# Minibinder variants against an Actinomycetes DUF306 protein

The surface covered by the binder combined a helix, bearing both charged and hydrophobic side chains, with neighbouring strands and a loop. It belonged to a DUF306 domain-containing protein from Actinomycetes, and the sequence shown may be a single domain. The 89-residue minibinder faced it mainly with helices 1 and 3.

Target sequence: MSWHWRLEGPDGATIEPSSLGVESPPSESQGDAESWLGENWRDLLDRGVATVTLFDDDREVYGPMGLAAP

Starting binder sequence: SGKPEAEMSPEEKRRFGEGFLTYMQIYEAAIKRAAKAETEEEIDRILEEARRKFSEDPALRRFHKNLEMLRRKLVRRLRKKLKKKGLLQ

The two are predicted to dock like this:
Amino acid sequence: MSWHWRLEGPDGATIEPSSLGVESPPSESQGDAESWLGENWRDLLDRGVATVTLFDDDREVYGPMGLAAP
Amino acid sequence: SGKPEAEMSPEEKRRFGEGFLTYMQIYEAAIKRAAKAETEEEIDRILEEARRKFSEDPALRRFHKNLEMLRRKLVRRLRKKLKKKGLLQ
Repeated sequence: MSWHWRLEGPDGATIEPSSLGVESPPSESQGDAESWLGENWRDLLDRGVATVTLFDDDREVYGPMGLAAP
Repeated sequence: SGKPEAEMSPEEKRRFGEGFLTYMQIYEAAIKRAAKAETEEEIDRILEEARRKFSEDPALRRFHKNLEMLRRKLVRRLRKKLKKKGLLQ
């Protein structure tokens, strides 16, 4: 299983993690992916990510979810 | 594996979104407070407070394992800091 986040900017454009200098290796579980996000979400926000969407391989699990407080 | 969002009602999506934001805020606050901790007991108190919030809100319950993983990380960070200062063997 390959759990990962799709990152999007404010305009909805997909942002590749490598373009931000962020290592985002696939996770083996949903919990691992969610822990990674808990550790990294502010760094992503500071680098221009507006929303994240969780995938298990090709399956969208949930999202897009905003990183900024309203 | 968890349930996909495509199966959630609009109300379920809203509640999940609110829980997601709260999870991120609680996670970050715990990290910031733990950076000042000098003992594992302080880290345990910080995570106990966060765990209580997670236990009382159904939208946050899914993230309780993430708090346990965080506790282990924070203890590891503290032990490295103490070894660098010569306060732990």

All structures and outcomes were computed, with each design judged by a score of its predicted interface and none by experiment. Each mutation was made in, and compared with, the best design so far, called the template.

## F16→Y

F16→Y, in binder helix 1, was predicted to weaken binding. The phenylalanine had rested against target Y62 and M65. A hydroxyl can be costly in such nonpolar surroundings, but the variant could not be placed reliably on the target, so the cause remained uncertain.

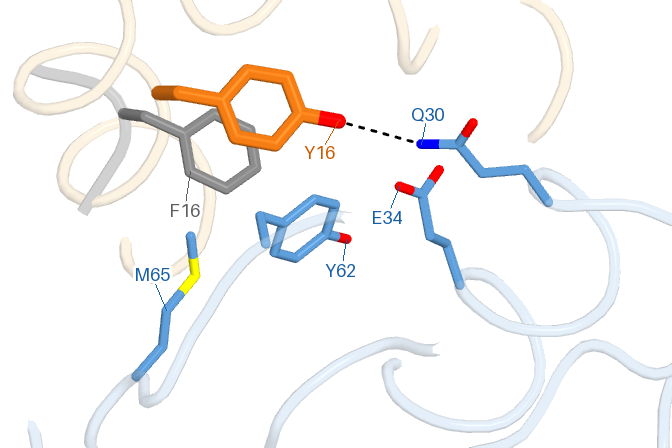
Binder F16→Y beside target Q30, E34, Y62 and M65, with the old side chain gray, the new one orange and target residues blue. The close-ups each come from a single predicted structure, whose polar contacts are dashed; the description keeps to bonds found in a majority of the models.

## E28→S

Predicted affinity was far lower with E28→S in helix 1. The glutamate had lain against target W41 and R42, forming a salt bridge with the arginine. The model gave no dependable pose for the variant, but a short, neutral serine would be expected to sacrifice both reach and charge pairing.

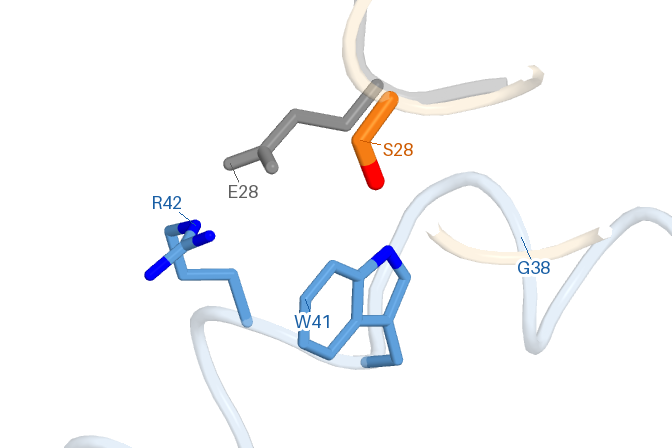
Binder E28→S, laid onto the template's pose, with target G38, W41 and R42.

## M24→L

M24→L in helix 1 came out far ahead in the prediction and became the template. Methionine had touched target W41 and L67. Leucine kept the packing and backbone hydrogen bond with W41 and exchanged L67 for target L37, while binder M69 lost its packing against target D32. The branched, less flexible leucine probably fitted the hydrophobic side of the target helix more snugly.

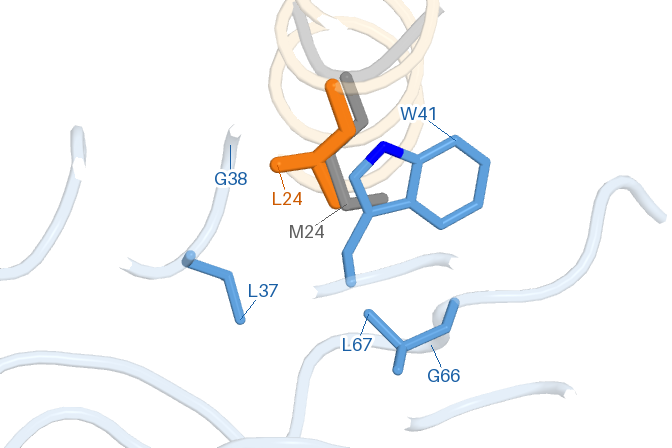
Binder M24→L among target L37, G38, W41, G66 and L67.

## Y23→T

The design with Y23→T in helix 1 was far inferior by the score. Tyrosine had leaned on target E34 and hydrogen-bonded to its backbone. Threonine also has a hydroxyl, but is probably too short to reach and is less suited to helices. No trustworthy pose was available to check either explanation.

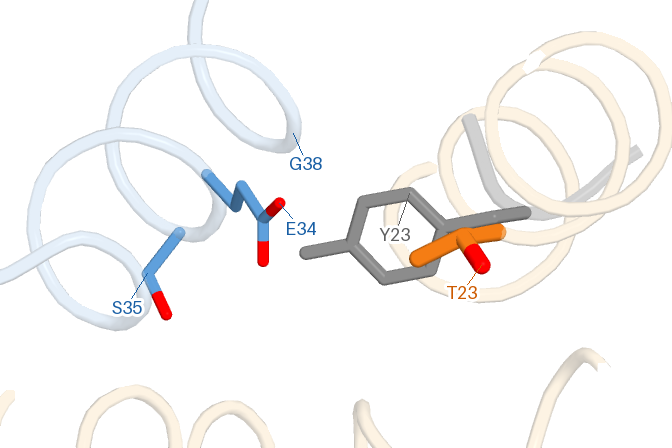
Binder Y23→T near target E34, S35 and G38.

## E28→N

E28→N sharply reduced predicted binding. The mutation removed the helix 1 glutamate that met target W41 and paired with R42, and the resulting complex was too uncertain to interpret. Together with the serine result, this suggested that polarity alone could not replace glutamate's length or charge.

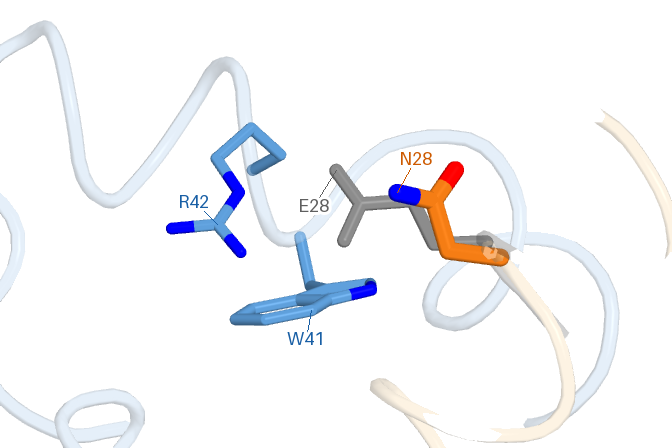
Binder E28→N, superimposed on the template's pose, beside target W41 and R42.

## Y27→M

With Y27→M in helix 1, the design came out behind in the prediction. The ring had covered target G38 and E39, whereas methionine reached only G38. Helix 3 contacts also shifted: binder N66 traded hydrogen bonds with target G31 and S35 for bonding to E34, and binder M69 settled against target G31 and D32. A flat ring may better cover the surface left open by a glycine.

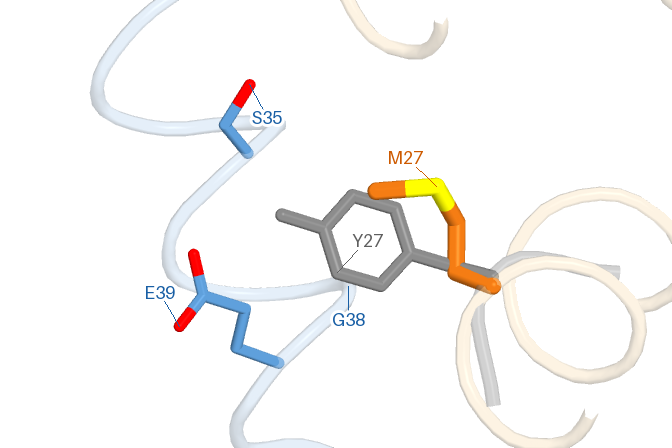
Binder Y27→M facing target S35, G38 and E39.

## Y23→L

Y23→L was predicted to weaken binding greatly. Leucine could not reproduce the hydrogen bond from helix 1 to the backbone of target E34 and made no lasting contact of its own. Among other changes, binder Y27 lost its packing with target E39, and binder N66 its bond to target G31, suggesting a disturbance beyond the mutated site.

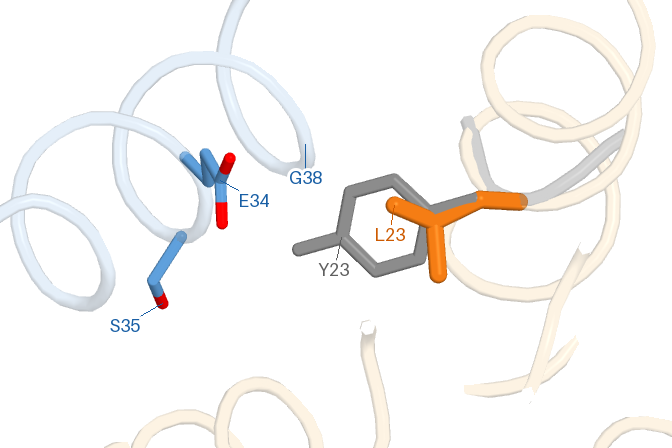
Binder Y23→L with target E34, S35 and G38.

## M69→I

Predicted binding improved with M69→I in helix 3, and the mutation was carried forward. Methionine had only grazed target D32 and S35, while isoleucine sat against G31 and S35. Binder Y27 and K73 gained hydrogen bonds to S35, and binder N66 switched from G31 and S35 to target E34. The compact side chain may have let the helices seat more closely.

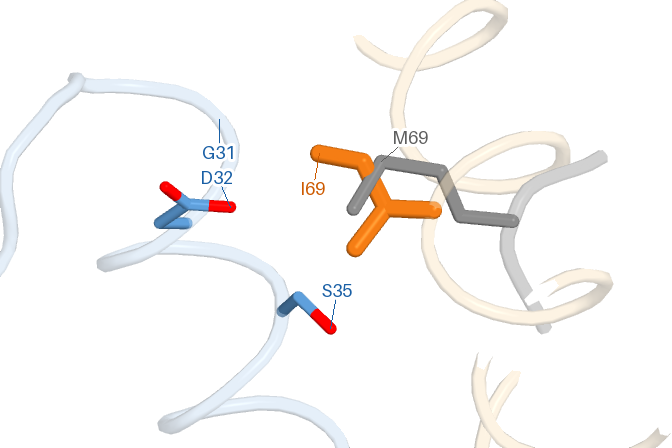
Binder M69→I next to target G31, D32 and S35.

## K73→V

K73→V in helix 3 lowered predicted affinity. Lysine had offered a hydrogen bond to target S35 and a salt bridge to E39, whereas valine merely touched E39. Binder K32 also ceased to lie near the like-charged target R42. The small valine may have supplied too little packing to offset the lost polar contacts.

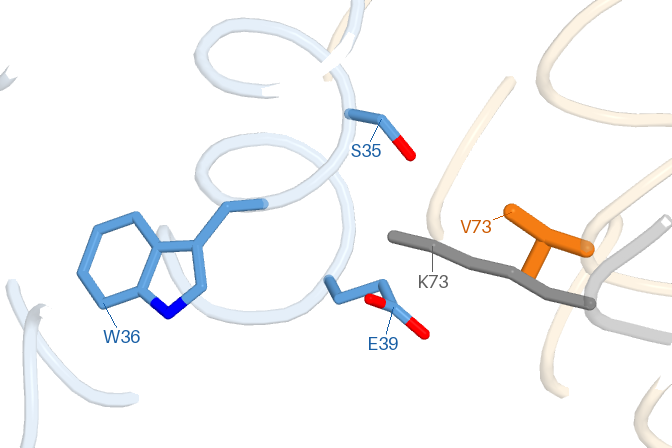
Binder K73→V near target S35, W36 and E39.

## E5→Y

E5→Y, in the binder's N-terminal loop, was superior by the score and joined the template. Glutamate had contacted target Y62 and hydrogen-bonded to the G63 backbone, but lay close to the negative charge of target E60. Tyrosine gave up that bond and spread across Y62, G63 and M65. Both broader packing and relief of repulsion plausibly contributed.

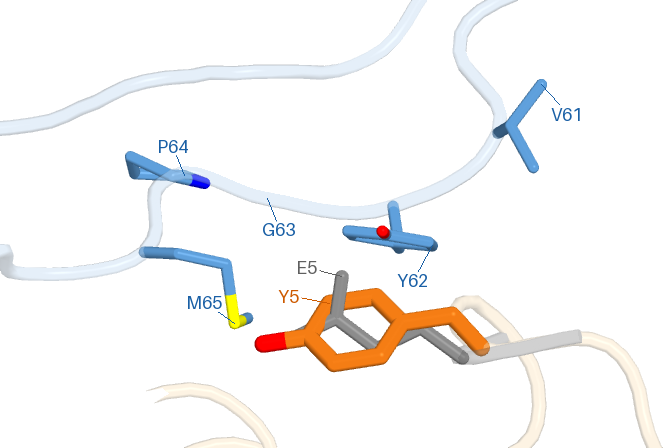
Binder E5→Y along target V61, Y62, G63, P64 and M65.

## Y23→L, revisited

On the updated template, Y23→L again reduced predicted binding, though less severely. The hydrogen bond to the backbone of target E34 disappeared, leucine found no stable partner, and binder E28 lost its packing against target R42. The mutations adopted in between may have cushioned the loss.

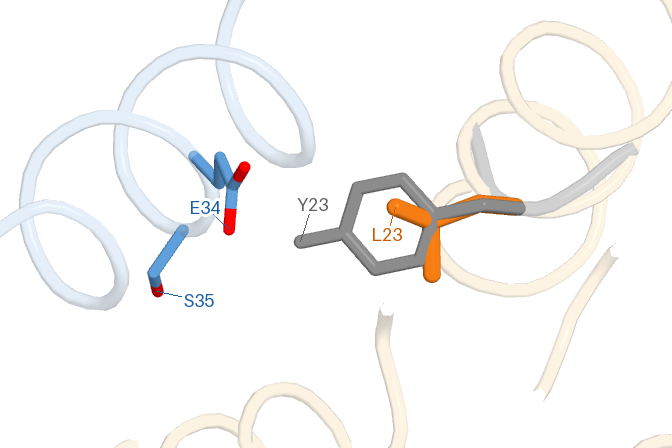
Binder Y23→L beside target E34 and S35.

## L70→E

The helix 3 mutation L70→E was inferior by the score. Leucine had made no consistent contact with the target. Glutamate hydrogen-bonded to target S35 but also pressed against the acidic E39, and binder Y27 lost its packing with S35. Charge repulsion probably outweighed the added bond.

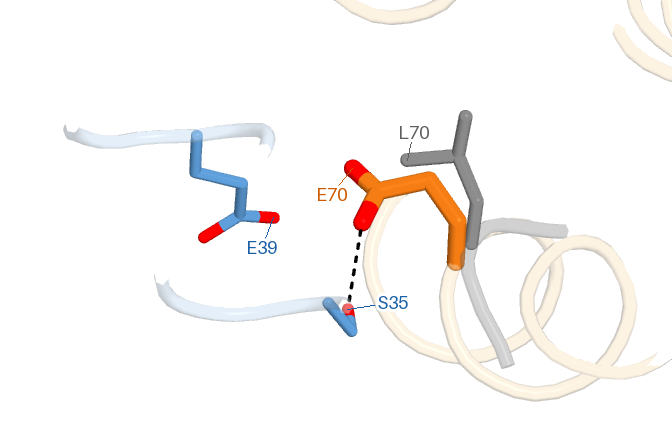
Binder L70→E facing target S35 and E39.

## K73→I

Predicted binding was essentially unchanged by K73→I, and the template kept lysine. Like valine, isoleucine replaced the hydrogen bond to target S35 and the salt bridge to E39 with simple packing against E39. Those polar contacts therefore appeared dispensable. Isoleucine's extra bulk may have compensated, although the contacts alone did not distinguish it from valine.

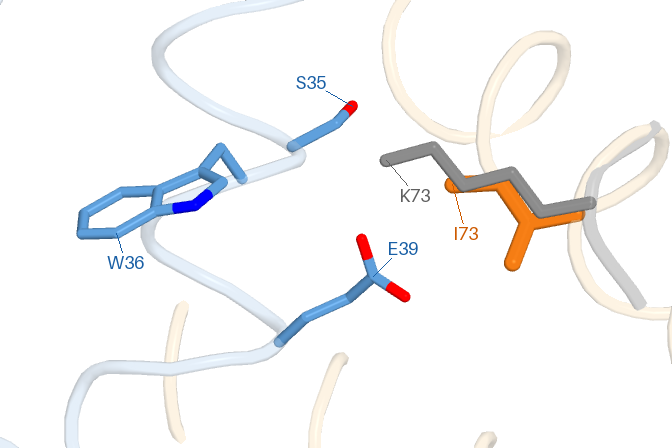
Binder K73→I with target S35, W36 and E39.

## F16→Y, revisited

This time F16→Y came out about level in the prediction, and it was not retained. Tyrosine lay against target Y62 and M65 just as phenylalanine had. The earlier penalty thus seemed to depend on the rest of the binder, though no single intervening mutation could be credited with the tolerance.

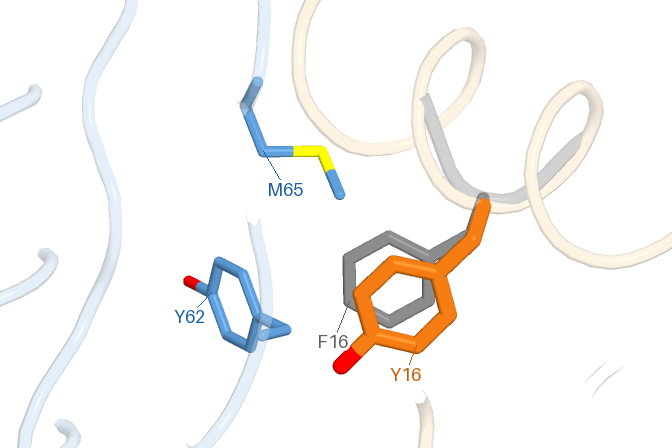
Binder F16→Y next to target Y62 and M65.

## Y23→R

Predicted affinity was lower with Y23→R in helix 1. Arginine preserved the hydrogen bond to the backbone of target E34 and added packing against that residue, so the contacts did not account for the decline. Tyrosine's rigid ring may have mattered alongside its ability to donate a bond.

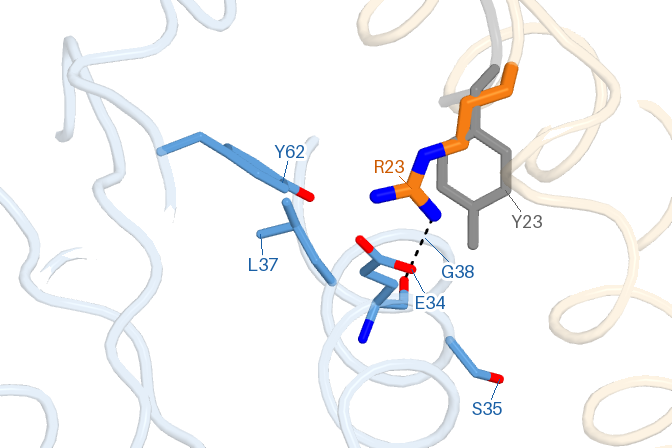
Binder Y23→R among target E34, S35, L37, G38 and Y62.

## Y5→D

The loop mutation Y5→D was predicted to weaken binding. Where tyrosine had spanned target Y62, G63 and M65, aspartate touched only Y62. Both acidic residues tried here ranked below tyrosine, consistent with a preference for a broad, uncharged side chain.

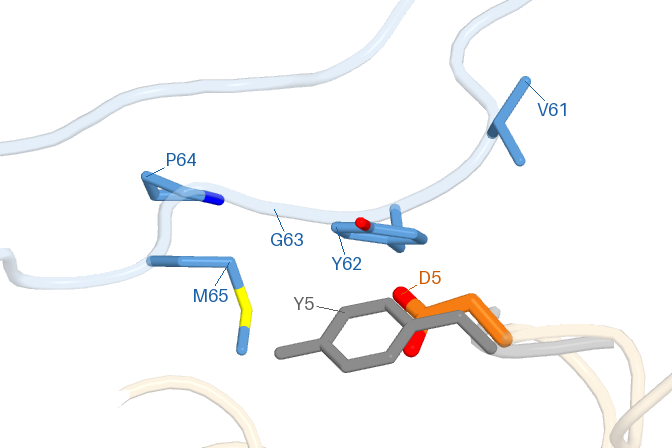
Binder Y5→D alongside target V61, Y62, G63, P64 and M65.

## L21→F

L21→F in helix 1 left predicted affinity about the same, so leucine stayed. Phenylalanine kept the contacts with target L67 and A69 and extended to A68 and P70. These residues lie at the end of the target chain shown, where flexibility may have made extra packing worth little.

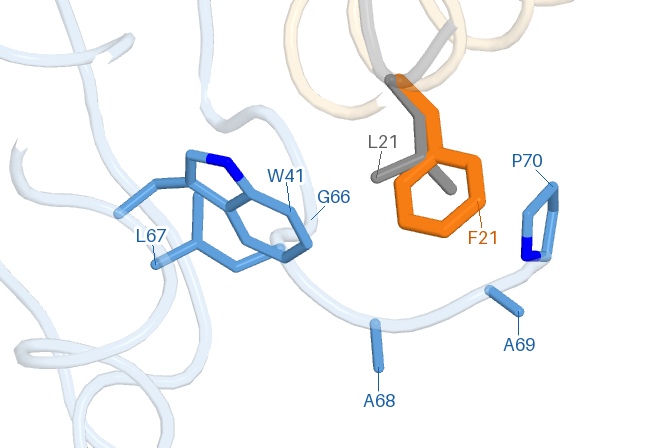
Binder L21→F near target W41, G66, L67, A68, A69 and P70.

## E5→Y + M24→L + M69→I

The best design overall carried E5→Y + M24→L + M69→I. Its predicted binding was far better than that of the start, and its interface was modelled with confidence.

Final binder sequence: SGKPYAEMSPEEKRRFGEGFLTYLQIYEAAIKRAAKAETEEEIDRILEEARRKFSEDPALRRFHKNLEILRRKLVRRLRKKLKKKGLLQ

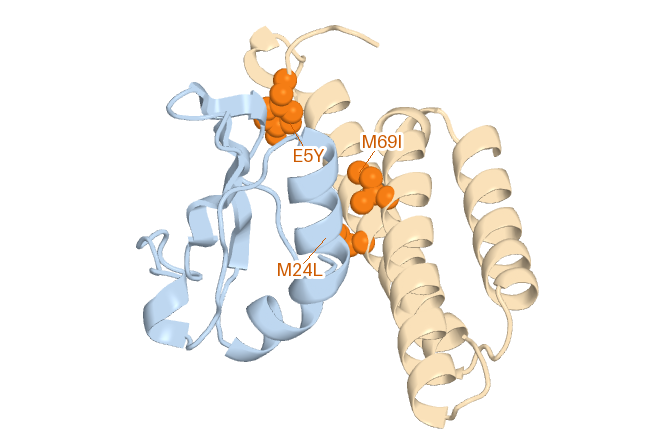
The whole final complex, with the target pale blue, the binder pale orange and the side chains of E5→Y + M24→L + M69→I as orange spheres.

## What the predictions favored

Helix 1 carried the hydrophobic centre of the interface. Binder F20, which was never varied, lay against target W5, L37, V52, Y62 and M65. Around it, the predictions favored leucine at binder position 24 against target L37 and W41, and tyrosine at position 5 over target Y62 to M65. Phenylalanine was the safer choice at position 16.

Along the target helix, the preferred binder residues were Y23 for the backbone of E34, Y27 over S35 and G38, E28 opposite R42, and I69 against G31 and S35. Binder K73 and the unvaried R77 paired with target E39, although isoleucine served about as well at position 73.

The predictions argued against replacing binder Y23 or Y27, using short neutral residues at position 28 or valine at 73, and placing acidic side chains at 5 or 70. Extra bulk at position 21 brought no predicted benefit.